Researcher: The target is single-stranded DNA-binding protein from the Terrabacteria group: MLNKVILIGRLTRDPDYRSTPSNVSVCTFTLAVDRNFTNQQGEREADFIPIVTWRNLADTCHRYLSKGRLVAVSGRLQTRSYEGNDGQKRYVTEVVADEVRFLERSTTSTQGEGFPHNPAGSSPAPGFEPIDEEDDELPF

The starting minibinder is: MTLEEWRAEFYGIAKQYPELTAWTVSEPEIEEEYDNGNAPEASAEAMSEIADYVMKKYFPGYQ

Computed backbone of the complex, before any changes:
């Protein structure tokens, strides 16, 4: 059966990171995924999706993510149930990520060598200005 | 150990963890655990700890 989730959103707060007793890295965070429309009150709605990462991906997410960062997540939907103290079954849902892509980038990123897989065009020193720190440009 | 032997041992151990009964373990996760050289019982324990943590973190009434 197909089970694939692909989301783009921003972290609602800094990720939670811990090492389990078995020394496994776990990093969890919640994505706010905005809808493209407003409700009847003129408010923009968002979905809040729990994301779970572990092992190497967790270390990467812990290192690079913080509140408000824009990411693309792909993974699978996991649904669990448990019985509340009133006897009613409750359902919990999270996304277990297998890939997280960071959608924010510096202004001087160089990425053009996909076509020549070796040095034929590798000499283009992208002689770019190193002013990323203060000139965080947007693509407007 | 082959990946098939690893998988069989992993599932045999994992059924002893209630947290993993409702958690679908994917084939990419199993292959990654095998490729990293993790023992099946270590992987089952790690996954159960993650499942328990996630449940407690997001659903305080879980316990």

Modeller: All structures and effects here are computed predictions, and real binding may differ.

Researcher: What do the binder mutations T24S, E49K and Y62F do together?

Modeller: Thr24's backbone hydrogen-bonds to target Gln78, Glu49 to target Thr20 and Ser22, and Tyr62 rests on target Tyr82. Predicted affinity falls, and the variant has no reliable placement. Lysine cannot accept glutamate's hydrogen bonds, which may contribute.

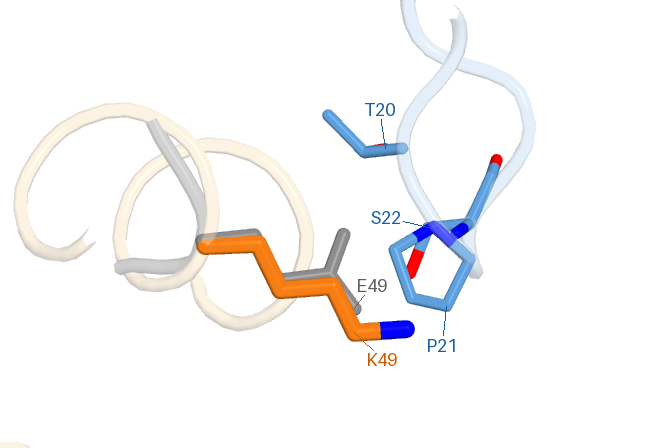
E49K overlaid on the parent's pose near Thr20, Pro21 and Ser22, with the old side chain gray, the new orange and target residues blue. In every panel, a dashed line is a polar contact in that particular model; the text goes by what most predictions agree on, which may be fewer bonds.

Researcher: And E29D, S43T and A46T?

Modeller: Glu29 forms a salt bridge with target Arg76, Ser43 grazes target Arg55, and Ala46 meets target Val24. Predicted affinity holds about level, so the parent sequence stays. Aspartate preserves the charge, but the pose is too uncertain to interpret.

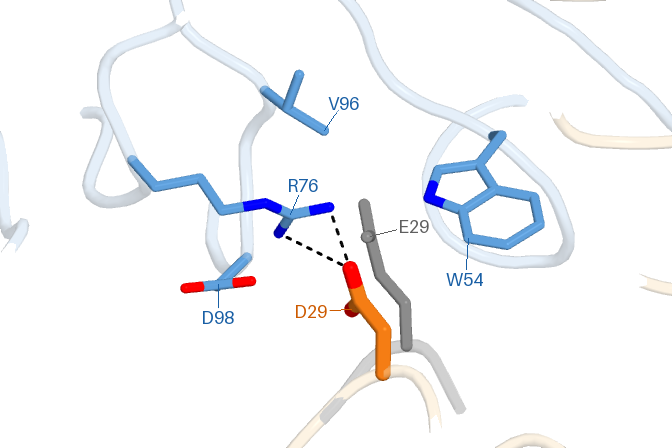
E29D beside target Trp54 and Arg76.

Researcher: What about E33R alone?

Modeller: Glu33, in helix 3, lies against target Trp54 and pairs with target Arg55. Predicted affinity falls. No dependable pose emerges, but the charge reversal probably turns attraction into repulsion.

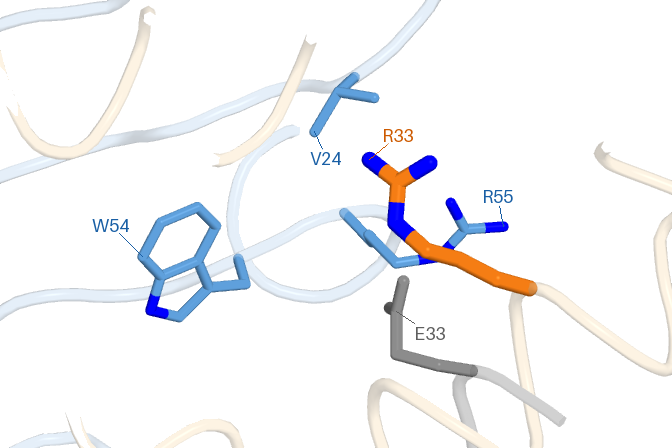
E33R beside target Trp54 and Arg55.

Researcher: How does V54L fare?

Modeller: Binder Val54, in helix 4, touches target Val52. Predicted affinity rises, and this becomes the parent sequence. Leucine keeps that contact and reaches target Arg80, as binder Phe59 now does, though some other contacts go. A longer nonpolar side chain seems to fill this spot better.

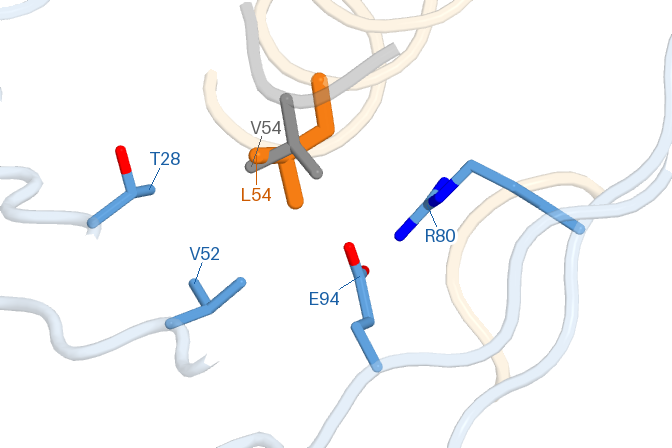
V54L beside target Val52 and Arg80.

Researcher: What happens with A22G?

Modeller: Ala22's backbone hydrogen-bonds to target Arg80. Predicted affinity barely moves, and the mutation is dropped. Glycine bonds to target Gln78 instead, suggesting the methyl group is dispensable.

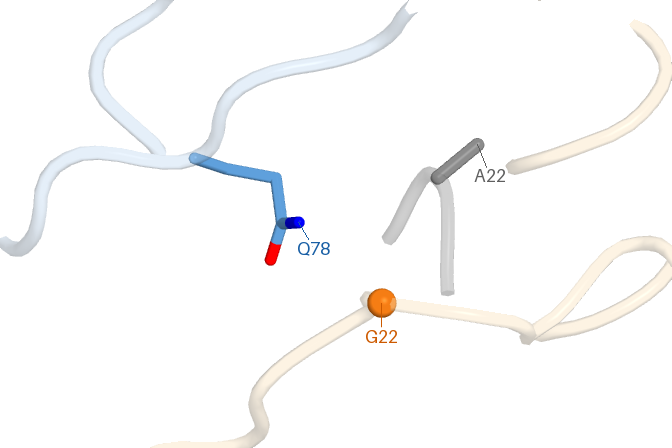
A22G near target Gln78, with the old binder overlaid on the new pose.

Researcher: Suppose E29W comes with S43W?

Modeller: In this parent, Glu29 only brushes target Arg76 and Val96, and Ser43 skims target Arg55. Predicted affinity falls sharply, with the binder's placement unresolved. The bulky rings may not fit, and a negative charge near Arg76 is lost.

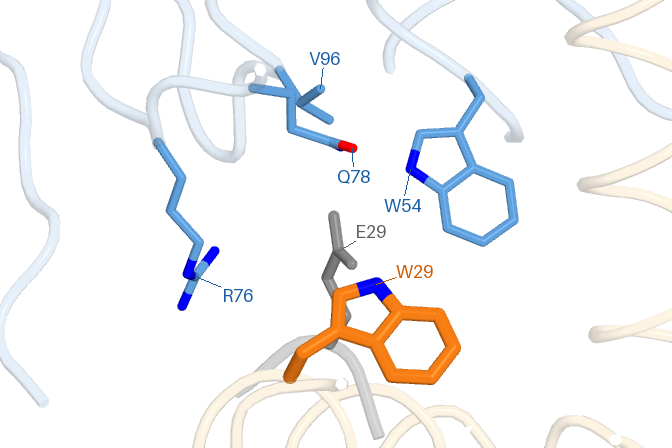
E29W overlaid on the parent's pose near target Trp54, Arg76 and Val96.

Researcher: And E49M with F59W?

Modeller: Glu49 bonds to target Thr20 and Ser22, while Phe59, in the closing loop, nestles among target Arg80, Ser81, Tyr82, Arg90 and Val92. The pair lowers predicted affinity and leaves no trustworthy pose. Methionine may forfeit the hydrogen bonds, or tryptophan may crowd its site.

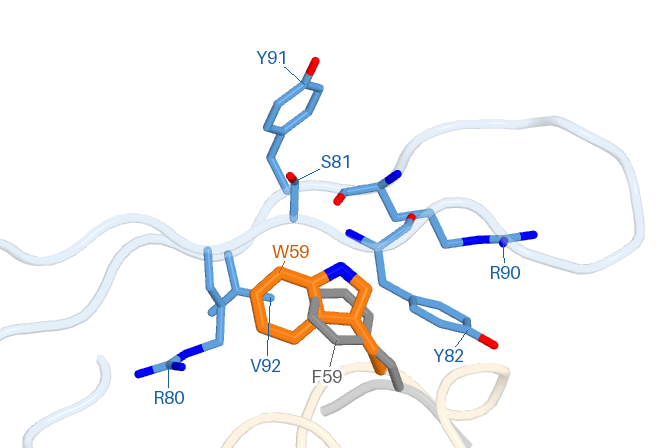
F59W overlaid on the parent's pose near target Tyr82, Arg90 and Val92.

Researcher: What does P28K do?

Modeller: Pro28, in helix 3, has no lasting contact with the target. With lysine, predicted affinity rises, and the parent sequence takes the mutation. Lys28 forms a salt bridge with target Asp98, a plausible source of the gain, though removing proline might also help the helix.

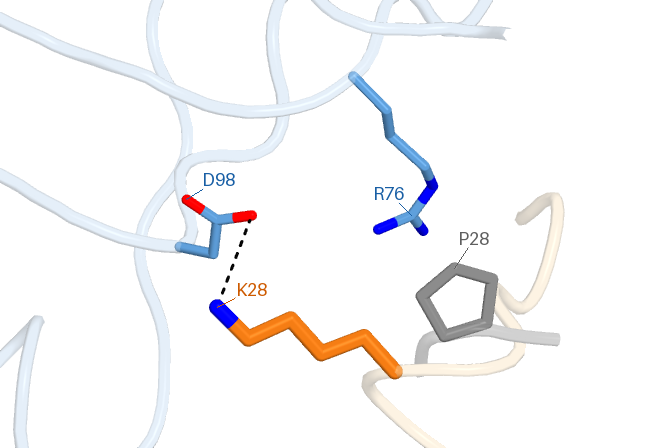
P28K beside target Arg76 and Asp98.

Researcher: What if A22G is paired with Y58R?

Modeller: Ala22 contacts target Arg80, and Tyr58 leans on target Val92. Predicted affinity is essentially unchanged, so neither is kept. Arg58 still meets Val92, probably through its hydrocarbon stem. Gly22 bonds to target Gln78, while Lys28 loses its salt bridge, so gains and losses may cancel.

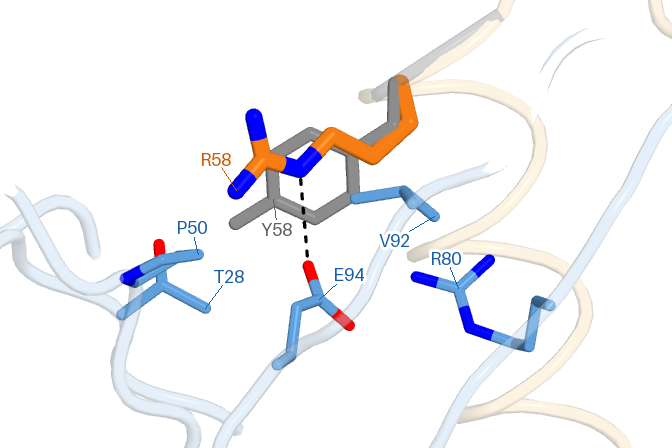
Y58R beside target Val92 and Glu94.

Researcher: How does E33R behave in the present parent sequence?

Modeller: Glu33 still touches target Trp54 and pairs with target Arg55. Predicted affinity falls steeply. The pose is again uncertain, but both results suggest that a positive charge clashes with Arg55.

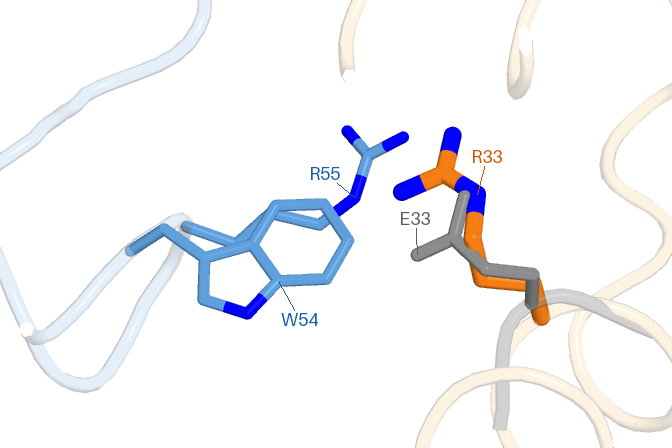
E33R overlaid on the parent's pose near target Trp54 and Arg55.

Researcher: What about E49S and F59M?

Modeller: Glu49 grips the target from Thr20 to Ser22, and Phe59 lies in the patch around target Tyr82. Predicted affinity falls. Ser49 reaches only Thr20, and Met59 keeps target Tyr82, Arg90 and Val92 but loses Arg80 and Ser81. Either reduced footprint could be responsible.

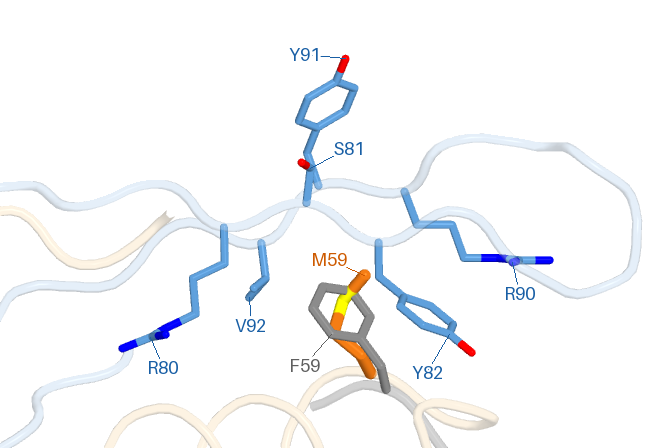
F59M beside target Arg80, Tyr82, Arg90 and Val92.

Researcher: And E45K, S48A and Y58R together?

Modeller: All lie in helix 4: Glu45 hardly reaches target Ser22, Ser48 has no regular partner, and Tyr58 meets target Val92. Predicted affinity rises, and all three enter the parent sequence. The new residues make much the same contacts, and some neighbours loosen from target Arg80, so contacts don't explain the gain. Alanine may stabilize the helix, but no mutation can be credited alone.

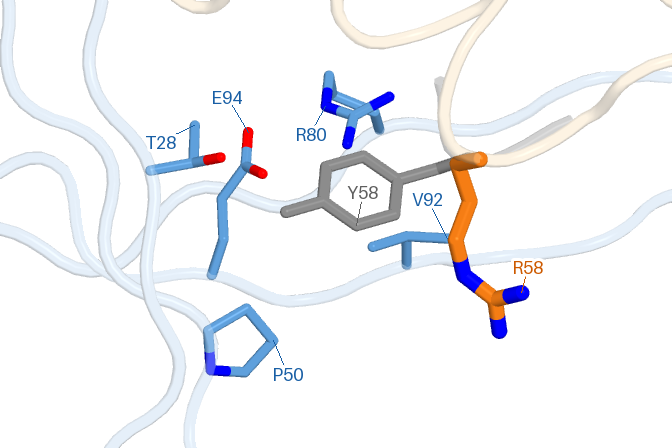
Y58R beside target Arg80, Val92 and Glu94.

Researcher: What follows from I50T with F59L?

Modeller: Ile50, in helix 4, covers target Val24, Val26 and Trp54, and Phe59 touches target Tyr82, Arg90 and Val92. There is a fall in predicted affinity. Thr50 retains only Val26, and Leu59 only Tyr82. The lost packing apparently outweighs a new salt bridge from binder Arg58 to target Glu94.

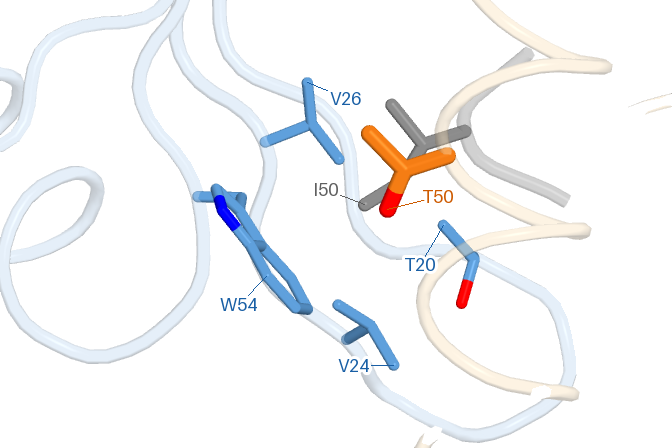
I50T beside target Val24, Val26 and Trp54.

Researcher: And E32D with N36D?

Modeller: Glu32 and Asn36 sit in helix 3 without persistent target contacts. Predicted affinity rises, and both are carried forward. The aspartates also stay clear of the target, and Lys28's salt bridge lapses, so contacts offer no explanation. Added negative charge might suit the target's arginines from a distance.

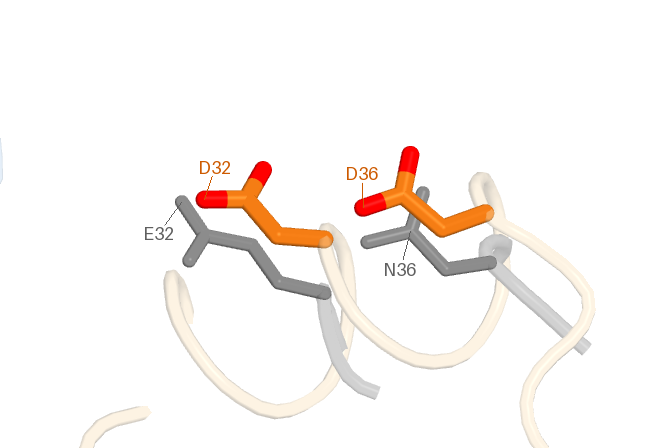
E32D and N36D, with no target residue close enough to draw.

Researcher: How about W23V, T24S and I50V?

Modeller: In the binder's loop, Trp23 spans target Val52, Trp54, Gln78 and Val96, and Thr24's backbone bonds to target Arg76 and Gln78. Ile50 covers target Val24, Val26 and Trp54. Predicted affinity stays about the same, and the parent sequence stands. Val23 keeps only Gln78 and Val50 loses Val24, but Ser24 adds a hydrogen bond to Gln78, and binder Glu29 one to target Trp54, perhaps compensating.

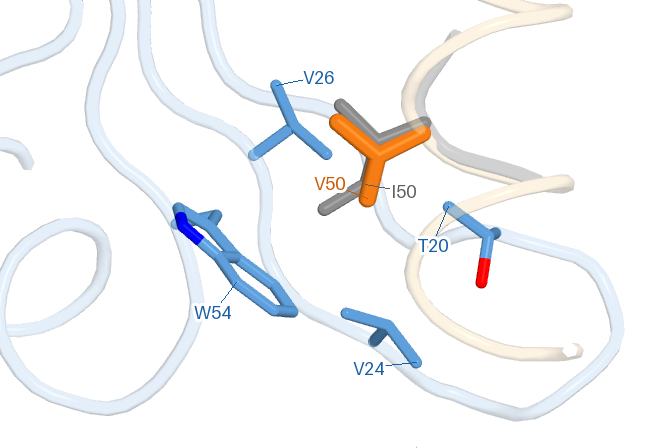
I50V beside target Val24, Val26 and Trp54.

Researcher: What does L54E do?

Modeller: Binder Leu54 sits against target Val52, its backbone bonded to target Arg80. Predicted affinity falls a long way. Glutamate still touches Val52, but binder Trp23 loses target Val52 and Trp54. Burying a charge here, near target Glu94, is probably costly.

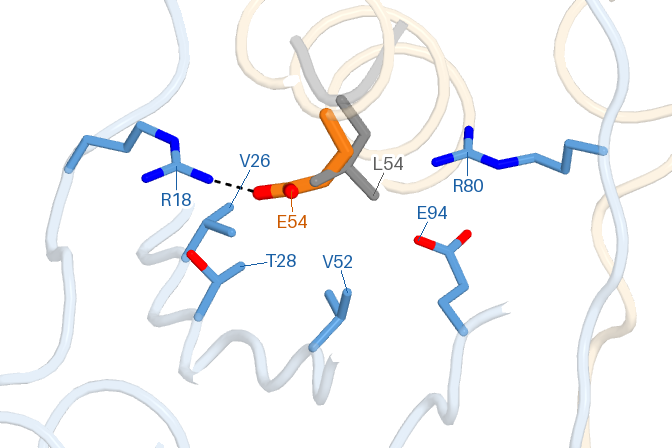
L54E beside target Val52, Arg80 and Glu94.

Researcher: And L54S?

Modeller: It replaces the same leucine against target Val52, and the fall in predicted affinity is large. Serine hydrogen-bonds to target Arg80 and Glu94 but gives up Val52, and binder Trp23 loses the same packing as before. Polar bonds seem a poor substitute for nonpolar bulk here.

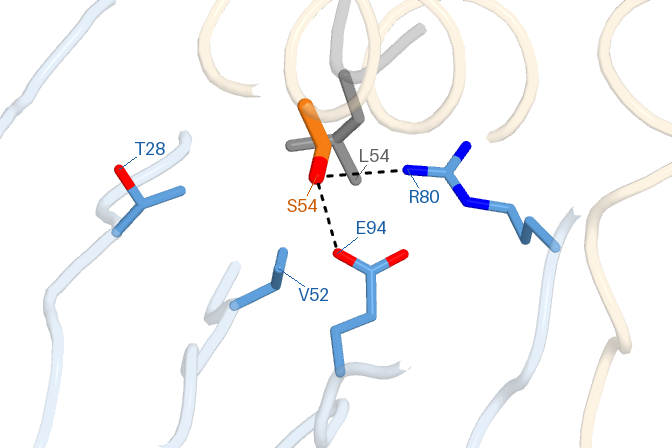
L54S beside target Val52, Arg80 and Glu94.

Researcher: Which design is best overall?

Modeller: The one carrying P28K, E32D, N36D, E45K, S48A, V54L and Y58R, with a confidently modelled interface and predicted affinity far above the start: MTLEEWRAEFYGIAKQYPELTAWTVSEKEIEDEYDDGNAPEASAKAMAEIADYLMKKRFPGYQ

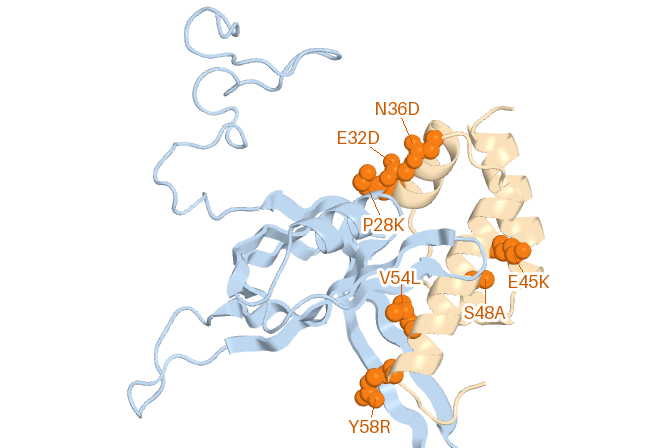
The final complex, with the target pale blue, the binder pale orange and mutated side chains as orange spheres.

Researcher: What does this target want from a binder?

Modeller: The predictions favor nonpolar packing on its strands, bordered by matching charges. The clearest preferences are leucine at binder position 54, against target Val52, and glutamate at 33, facing target Arg55. Lysine at 28, near target Asp98, is favored over proline, though its salt bridge comes and goes.

Evidence from combined mutations is less certain. It favors Glu49 for bonding to target Thr20 and Ser22, Phe59 against target Tyr82, Arg90 and Val92, a nonpolar residue at 50 over target Val26 and Trp54, and an acid at 29 near target Arg76. The binder's loop around Trp23 and Thr24 adds packing and backbone bonds, yet tolerates some change.

The predictions argue against glutamate or serine at binder position 54, a positive charge at 33, and tryptophans together at 29 and 43.